User: The target is the type II toxin-antitoxin system toxin YacB, and the binder is a nanobody.
Target sequence: EQNLMAAIELDERIGYSASSLAGQPHKGRNGRVEGTRELVIHPHFVLVYEVDGQWGKVYILRVLHTAQKWP
Starting nanobody, numbered, like the target, straight along the chain: QVQLVESGGGSVQAGGSLRLSCAASGSIFSGNMVAWFRQAPGKGREGVAVIRDGTAYADAVKGRFTISQDNAKNTLYLQMNSLKPEDTAMYYCAARLGWIVDYDDPEPARKWYWGQGTQVTVSS

Structure prediction before any mutation:
């Protein structure tokens, strides 16, 4: 169980990192899963995302803690 | 534009129940963090409950309040049971729009969107 303030703080960090991709959608590294990219947003957290250049969108697929298996 | 409208507030005796509703002007609740906050007179605004994938609650309301959503109706709910006088506050619905980012408009990912609030008053 994640406490309330930690959940809010993590979502805010995710949002700030995600918004930075609007101008540089490919700045993350190629992801371990084909078709995805990965952006380190904190020493222990990686943001996995896809770029939809046709519709001008970035989709955040998940946030990984470095101890989690992925794929 | 995103609009959030709360309803369901009112006066109730301690031990009573209320259910708050928040209607959204679009399909904004699916996939985003949505939440209830509250602000008592003379105090800062505080988080009450959030929902995205799972739920989290402030310690003061655990076991008494339940957040839920109905994405088909674009509606967020807060079921409040066993109300106490210290629950008296203005309750606000809030949302973040951060997991899909438009190239042309990244600002929604960085901020909360707020409703106008609904008053809950619990008398002893």
């Amino acid at each position: 169980e994640q406490n309330l303030m930690a959940a809010i703080e993590l979502d805010e960090r995710i949002g700030y990192s995600a918004s930075s991709l609007a101008g540089q959608p490919h700045k993350g590294r190629n992801g371990r899963v084909e078709g995805t990219r990965e952006l380190v947003i904190h020493p222990h957290f990686v943001l996995v995302y896809e770029v939809d250049g046709q519709w001008g969108k970035v989709y955040i697929l998940r946030v990984l803690h470095t101890a989690q298996k992925w794929p | 534009q995103v609009q959030l409208v709360e309803s369901g507030g009112g006066s109730v005796q301690a031990g009573g129940s209320l259910r708050l509703s928040c209607a959204a002007s679009g399909s904004i609740f699916s996939g985003n963090m949505v939440a209830w906050f509250r602000q008592a007179p003379g105090k800062g605004r505080e988080g009450v409950a959030v929902i995205r994938d799972g739920t989290a609650y402030a310690d003061a309301v655990k076991g008494r309040f339940t957040i839920s959503q109905d994405n088909a109706k674009n509606t967020l709910y807060l079921q409040m049971n066993s109300l106490k006088p210290e629950d008296t506050a203005m309750y606000y619905c809030a949302a973040r729009l951060g997991w899909i980012v438009d190239y042309d408009d990244p600002e929604p990912a960085r901020k909360w969107y707020w409703g106008q609030g609904t008053q809950v008053t619990v008398s002893s």
Every structure and every verdict on binding here is computed, not measured. The first variant combines R96K, D102Y and A109P, all in CDR3. What did the old residues touch, and how does it fare?

Reply: The old contacts are unknown, because the prediction does not settle on how the starting nanobody docks. The three replacements together are expected to reduce affinity, so the starting design remains the parent. The variant has no trustworthy docked position either, so the contacts offer no reason. R96K keeps a positive charge, D102Y trades a negative charge for an aromatic ring, and A109P stiffens the backbone, but their effects can't be separated.

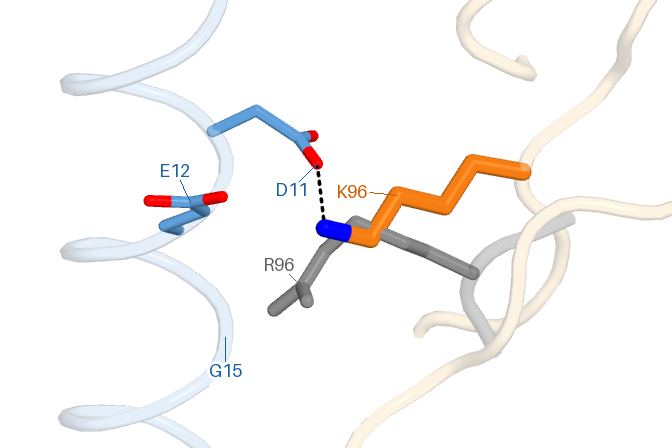
R96K in close-up, with the old side chain in gray, the new one in orange and the target's D11, E12 and G15 in blue. Dashes in these pictures mark polar contacts in a single prediction; the discussion ignores those that don't recur across predictions.

User: Next come V50A in CDR2 with V101G and W112Y in CDR3. Each makes a side chain smaller. Does that matter?

Reply: The parent's contacts at these positions are still unresolved. Predicted affinity decreases, and none of the three is kept. The variant's docking is unresolved too. Lost hydrophobic bulk is a plausible cause, though the trio doesn't show at which position.

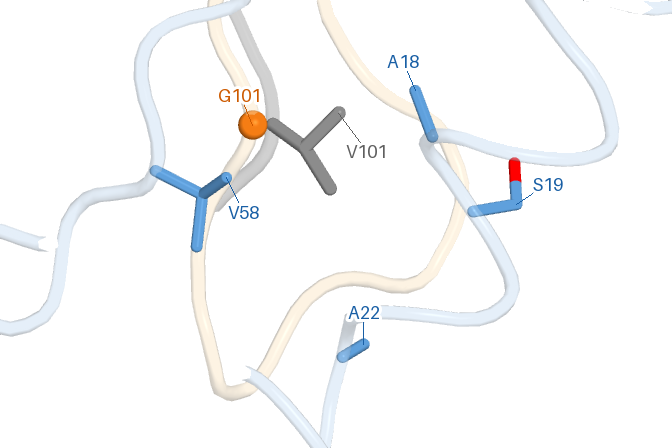
V101G in close-up, with the target's A18, S19, A22 and V58.

User: What about a single replacement, R110G, late in CDR3?

Reply: R110 is a long, positively charged residue whose partner on the target, if any, can't yet be named. The replacement is predicted to destabilize the complex, and R110 stays. No reliable new contacts appear. Glycine has no side chain to offer the target, which may be the cost.

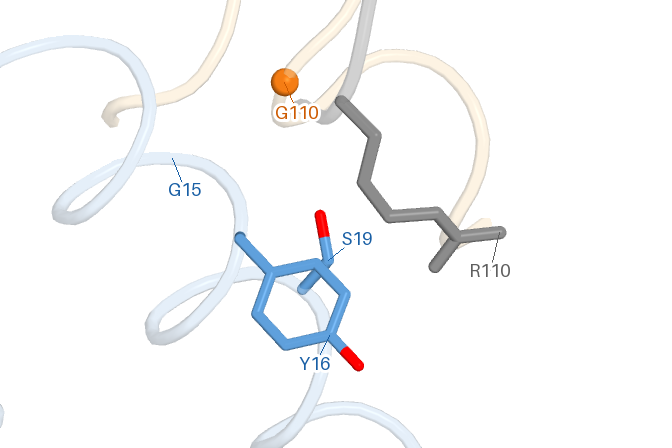
R110G in close-up, with the target's G15, Y16 and S19.

User: And R96Q, which keeps a polar side chain but drops the charge?

Reply: What R96 touches in the parent is also unresolved. This replacement is expected to hurt, so R96 is retained. The variant gives no dependable contacts, but since only this residue changes, the lost positive charge is a reasonable suspect.

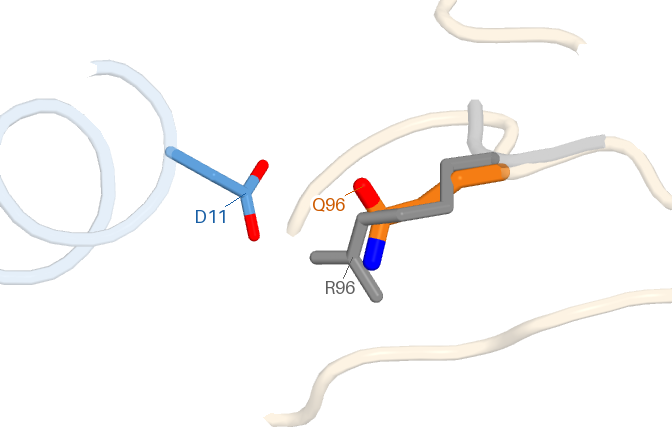
R96Q in close-up, with the old binder laid onto the new pose and the target's D11 drawn.

User: Now I100K, D102Y and W112F together, all in CDR3. D102Y is back in new company.

Reply: Again, the parent has no dependable contacts to compare. Predicted affinity is lower with this trio, and the parent is unchanged. The variant's contacts are just as uncertain. I100K puts a charge where a hydrophobic side chain was, which may hurt, but the other two replacements could share the blame.

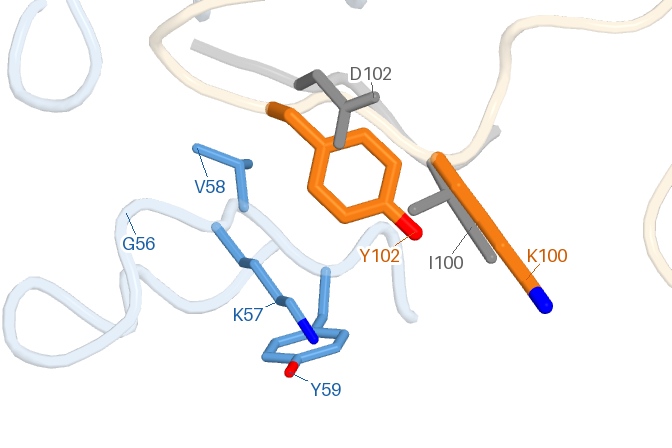
I100K and D102Y in close-up, with the target's G56, K57, V58 and Y59.

User: R110 again, this time as R110W. Could a large aromatic do better there than glycine?

Reply: R110's own contacts remain unknown. Tryptophan is expected to reduce affinity as well, so the arginine stays. No trustworthy contacts emerge; the bulky ring may simply be hard to fit.

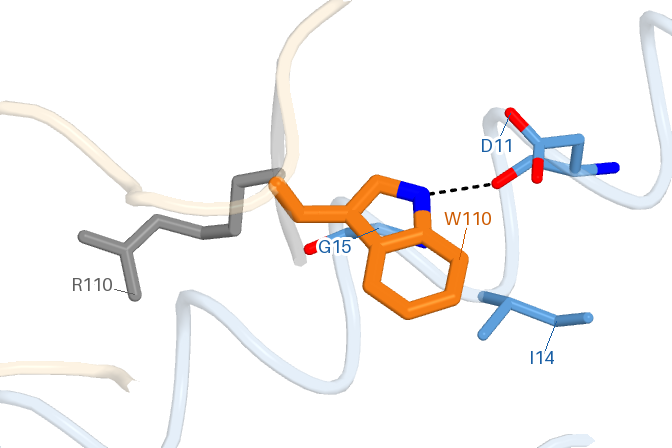
R110W in close-up, with the old binder laid onto the new pose and the target's D11, I14 and G15 drawn.

User: The next variant has G98R, I100V and D102Y. That adds a positive charge, trims a hydrophobic residue and brings the tyrosine back.

Reply: The old residues at all three CDR3 positions have no reliable contacts. Here predicted affinity increases, and all three replacements enter the parent. The complex also gains a confident predicted interface. R98 forms a salt bridge with the target's D11 and a hydrogen bond to that residue's backbone, and lies against I14. V100 rests on K57 and Y59, and Y102 on K57. The opposite charges of R98 and D11 are a likely part of the gain, but the three replacements were not tested apart.

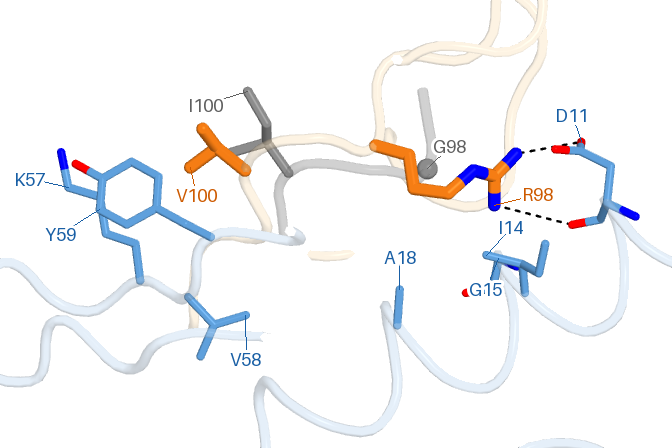
G98R and I100V in close-up, with the target's D11, I14, G15, A18, K57, V58 and Y59.

User: With contacts to go on, consider W99Y, A109P and K111R.

Reply: In the parent, W99 makes a backbone-to-backbone hydrogen bond with the target's I60, A109 makes only slight contact with G15, A18 and S19, and K111 has no lasting contact. The trio is predicted to destabilize the complex severely, and it is dropped. The confident interface disappears. Those modest old contacts don't explain so large a loss, and no single replacement can be blamed.

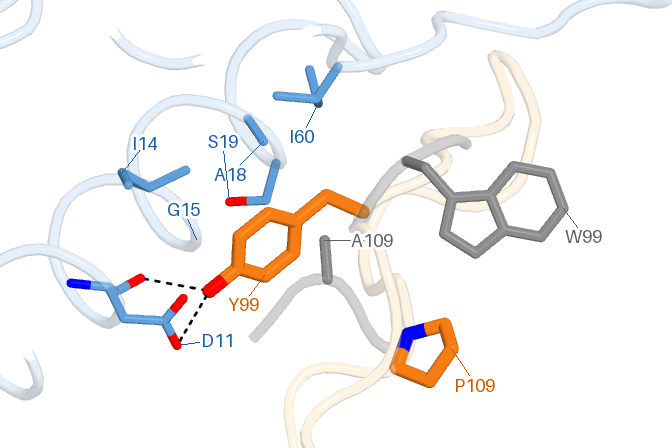
W99Y and A109P in close-up, with the target's D11, I14, G15, A18, S19 and I60.

User: How about R96L, W99F and A109L, which put hydrophobic side chains at all three positions?

Reply: R96 forms a salt bridge with D11 and lies against D11 and E12. W99 has its backbone bond to I60, and A109 has its light contacts. Predicted affinity falls steeply, so the parent keeps its residues. No dependable interface remains. Leucine can't pair with the acidic D11, which probably contributes, though W99F and A109L may too.

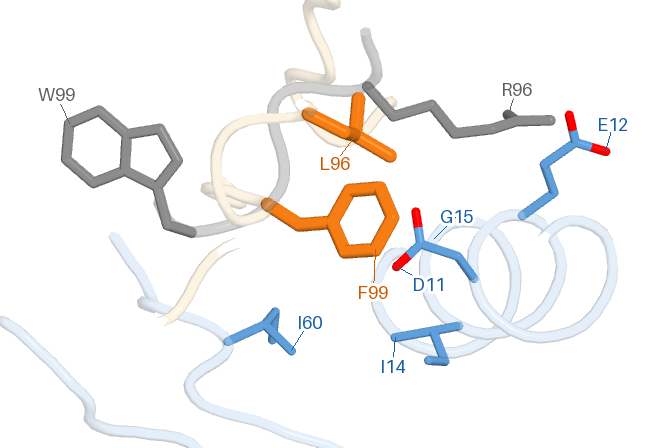
R96L and W99F in close-up, with the target's D11, E12, I14, G15 and I60.

User: Then R96K, W99Y and R110T. Lysine keeps the charge at 96, while threonine gives it up at 110.

Reply: R96 and W99 have the contacts just described; R110 lies against G15, Y16 and S19 and hydrogen-bonds to S19. This trio is expected to enhance affinity and becomes part of the parent. K96 keeps the salt bridge with D11 but no longer lies against E12. Y99 keeps the backbone bond to I60, and T110 touches only G15. The listed contacts shrink, so they don't explain the gain.

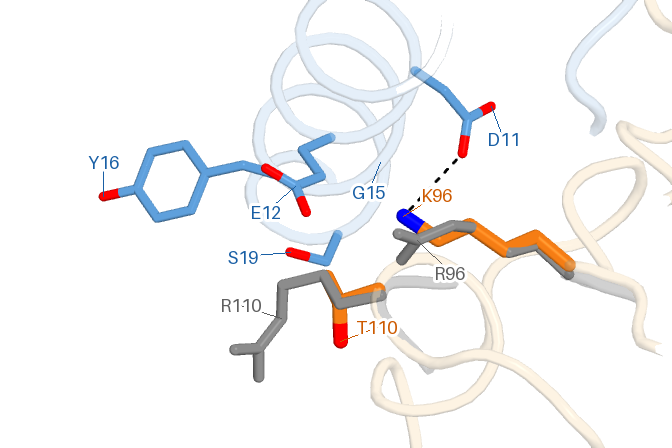
R96K and R110T in close-up, with the target's D11, E12, G15, Y16 and S19.

User: M33Y in CDR1 comes next, with P106H and A109W in CDR3. Is there room for larger side chains?

Reply: M33 sits against the target's I8 and D11, P106 against S19 and A22, and A109 lightly against G15, A18 and S19. The combination is expected to hurt badly, and the parent stands. No reliable contacts survive. Crowding by the added bulk is a fair guess, but the culprit can't be singled out.

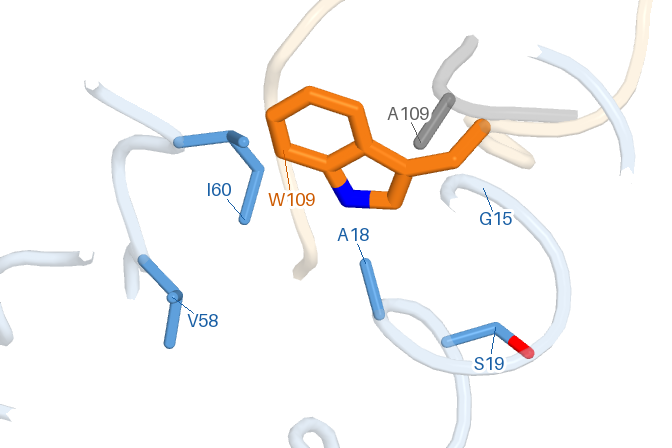
A109W in close-up, with the target's G15, A18, S19, V58 and I60.

User: P108G stands alone. Does P108 touch the target at all?

Reply: Not lastingly. Even so, the replacement is predicted to stabilize the complex, and G108 is carried forward. G108 has no lasting contact either, but V50 now reaches I8, A109 reaches A18 and T110 reaches Y16. Glycine is more flexible than proline, which may let the loop settle better.

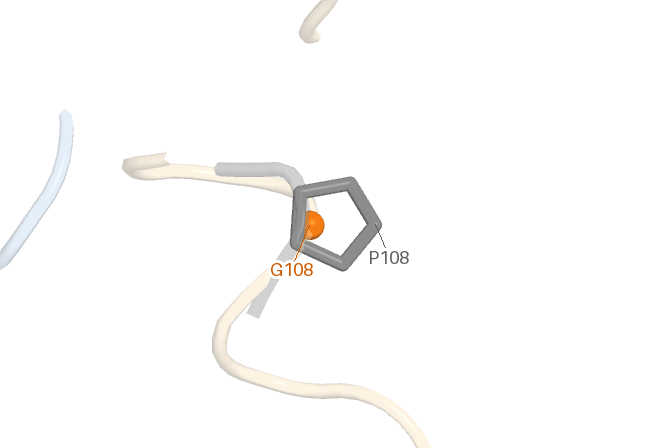
P108G in close-up, where no target residue is close enough to be drawn.

User: Next is A109P by itself, which puts a proline back into that stretch of the loop.

Reply: A109 now lies against A18 and S19. Predicted affinity stays about the same, so A109 remains in the parent. P109 keeps A18 only. Elsewhere V101 gains A22, while V50 loses I8 and P106 loses A22. That mix of gains and losses fits a neutral result.

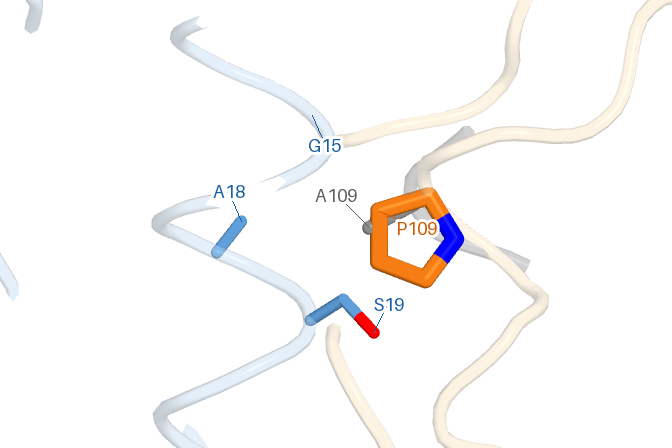
A109P in close-up, with the target's G15, A18 and S19.

User: What happens with R52K in CDR2 plus L97I and T110R in CDR3? The last returns an arginine to 110.

Reply: R52 has slight contact with Q2, A7, L10, D11 and I14, L97 has none that lasts, and T110 lies against G15 and Y16. Predicted affinity is higher, and all three are carried forward. R110 keeps its neighbors and adds a salt bridge with E12, as does K96. K52 touches only Q2 and D11, lightly, I97 still has no lasting contact, and A109 loses S19. The added charge pairing with E12 probably helps, though the trio leaves the credit shared.

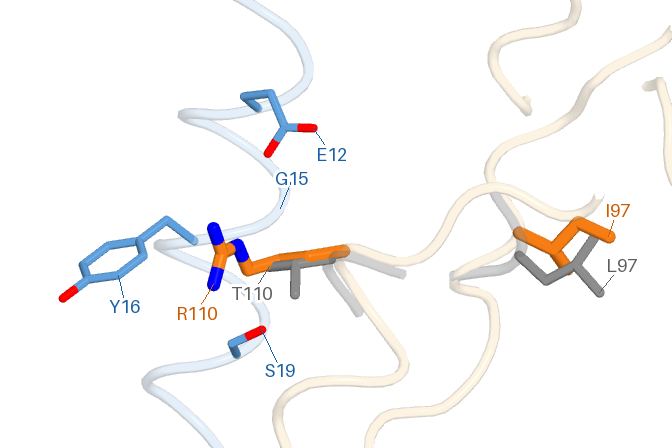
L97I and T110R in close-up, with the target's E12, G15, Y16 and S19.

User: Now V101Y alone. What surrounds V101?

Reply: Its side chain lies against the target's A18, V58 and I60, and its backbone hydrogen-bonds with V58's. The replacement is expected to reduce affinity drastically, so the valine stays. The confident interface is lost. Tyrosine is larger and more polar, and probably suits these hydrophobic neighbors poorly.

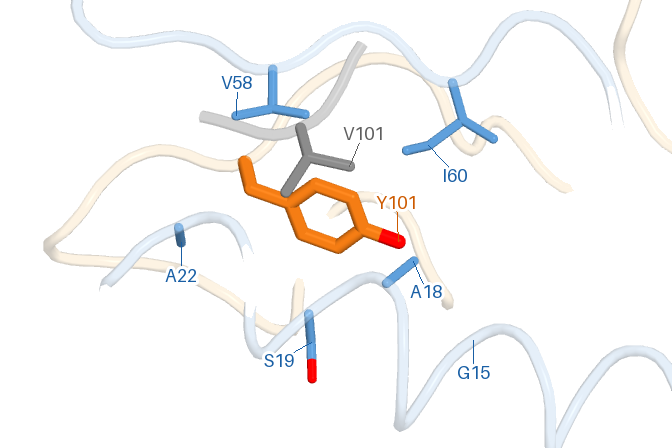
V101Y in close-up, with the target's G15, A18, S19, A22, V58 and I60.

User: And Y99R, Y103S and P106E as a set?

Reply: Y99 holds its backbone bond with I60. Y103 lies against A22, P25, G56 and K57, with a backbone bond to G56. P106 lies against S19 and A22, and its backbone hydrogen-bonds to S19. Predicted affinity drops heavily, and the parent is unchanged. No dependable contacts remain. Serine lacks tyrosine's broad ring, a likely loss at 103, but the other two replacements may matter as much.

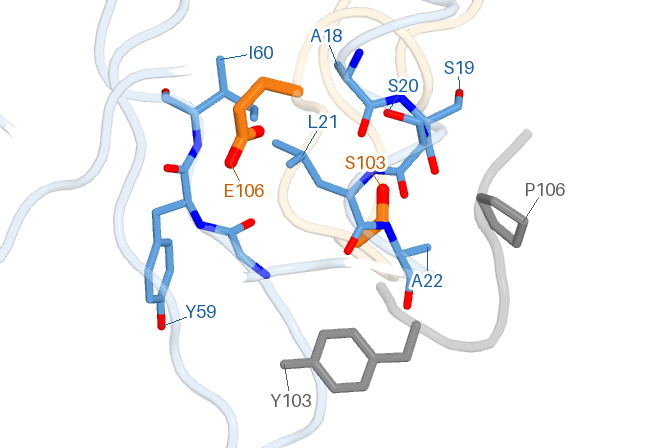
Y103S and P106E in close-up, with the variant laid onto the earlier design's pose and the target's A18, S19, S20, L21, A22, V58, Y59 and I60 drawn.

User: If a ring is useful at 103, what does Y103W do?

Reply: Y103's contacts are the ones just listed. Tryptophan is predicted to destabilize the complex, and Y103 stays. Yet W103 keeps every one of those contacts and adds G53, so the contacts don't explain the loss.

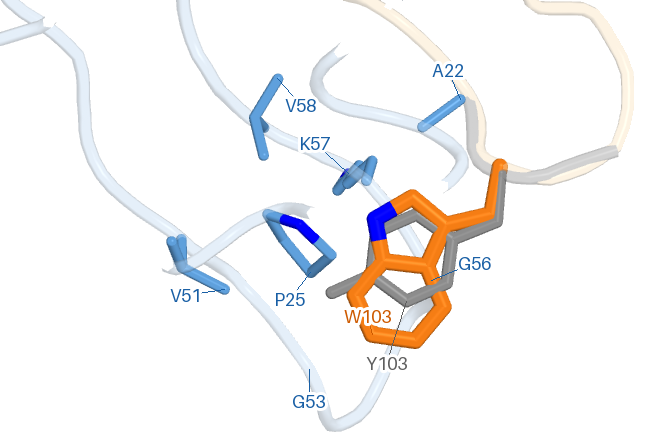
Y103W in close-up, with the target's A22, P25, V51, G53, G56, K57 and V58.

User: Last, K111R on its own. It appeared earlier in a trio.

Reply: K111 has no lasting contact with the target. Alone, the replacement is expected to help, and R111 joins the parent. It makes no lasting contact itself, though R98 now also reaches A18. The charge is unchanged, and the contacts give no clear reason for the gain.

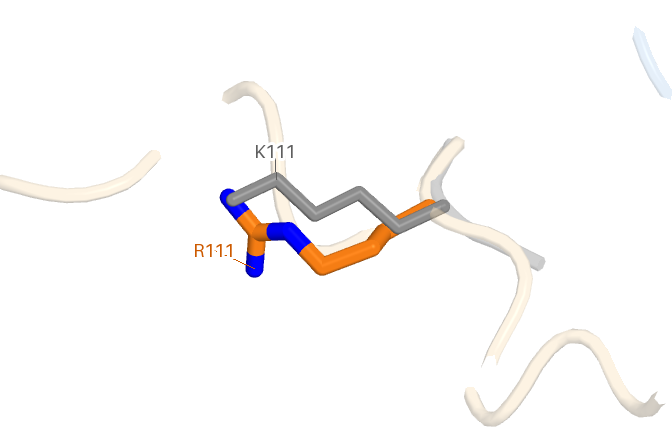
K111R in close-up, where no target residue is close enough to be drawn.

User: So which design is the overall best?

Reply: It is this last parent, with predicted affinity far higher than the starting design's.
Final nanobody: QVQLVESGGGSVQAGGSLRLSCAASGSIFSGNMVAWFRQAPGKGREGVAVIKDGTAYADAVKGRFTISQDNAKNTLYLQMNSLKPEDTAMYYCAAKIRYVVYYDDPEGARRWYWGQGTQVTVSS

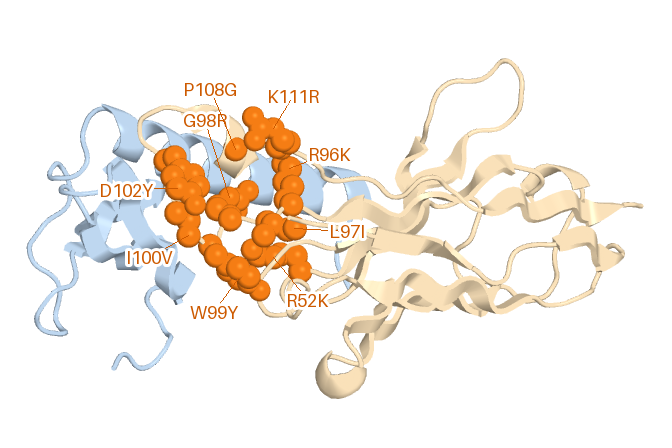
The whole final complex, with the target in pale blue, the binder in pale orange and the side chains that differ from the start as orange spheres.

User: What does this target want from a binder?

Reply: The predictions favor positive charge facing the target's acidic D11 and E12. In the final model K52 and R98 pair with D11, R110 with E12, and K96 with both. At 96, both uncharged replacements lose, R96Q on its own. Position 110 is less clear: glycine and tryptophan lose alone, but threonine passes within a favorable trio.

They also favor a medium-sized hydrophobic residue at 101, against A18, V58 and I60: V101Y fails alone, and V101G fails in company. V100 suits K57 and Y59, while M33 and V50 cover the helix around I8. At 103, tyrosine is preferred to tryptophan, and serine fails within a trio. Y102 lies on K57, but D102Y appears in both losing and winning trios, so its own value is unsettled.

Y99 contributes through its backbone, so its side chain's role is unclear. P106 is best left alone, since both variants that change it fare very badly, though never by that change alone. At 109, small alanine is a safe choice: proline alone is neutral, and the larger leucine and tryptophan appear only in failing trios. Finally, G108 and R111 help without touching the target, so residues behind the interface deserve testing too.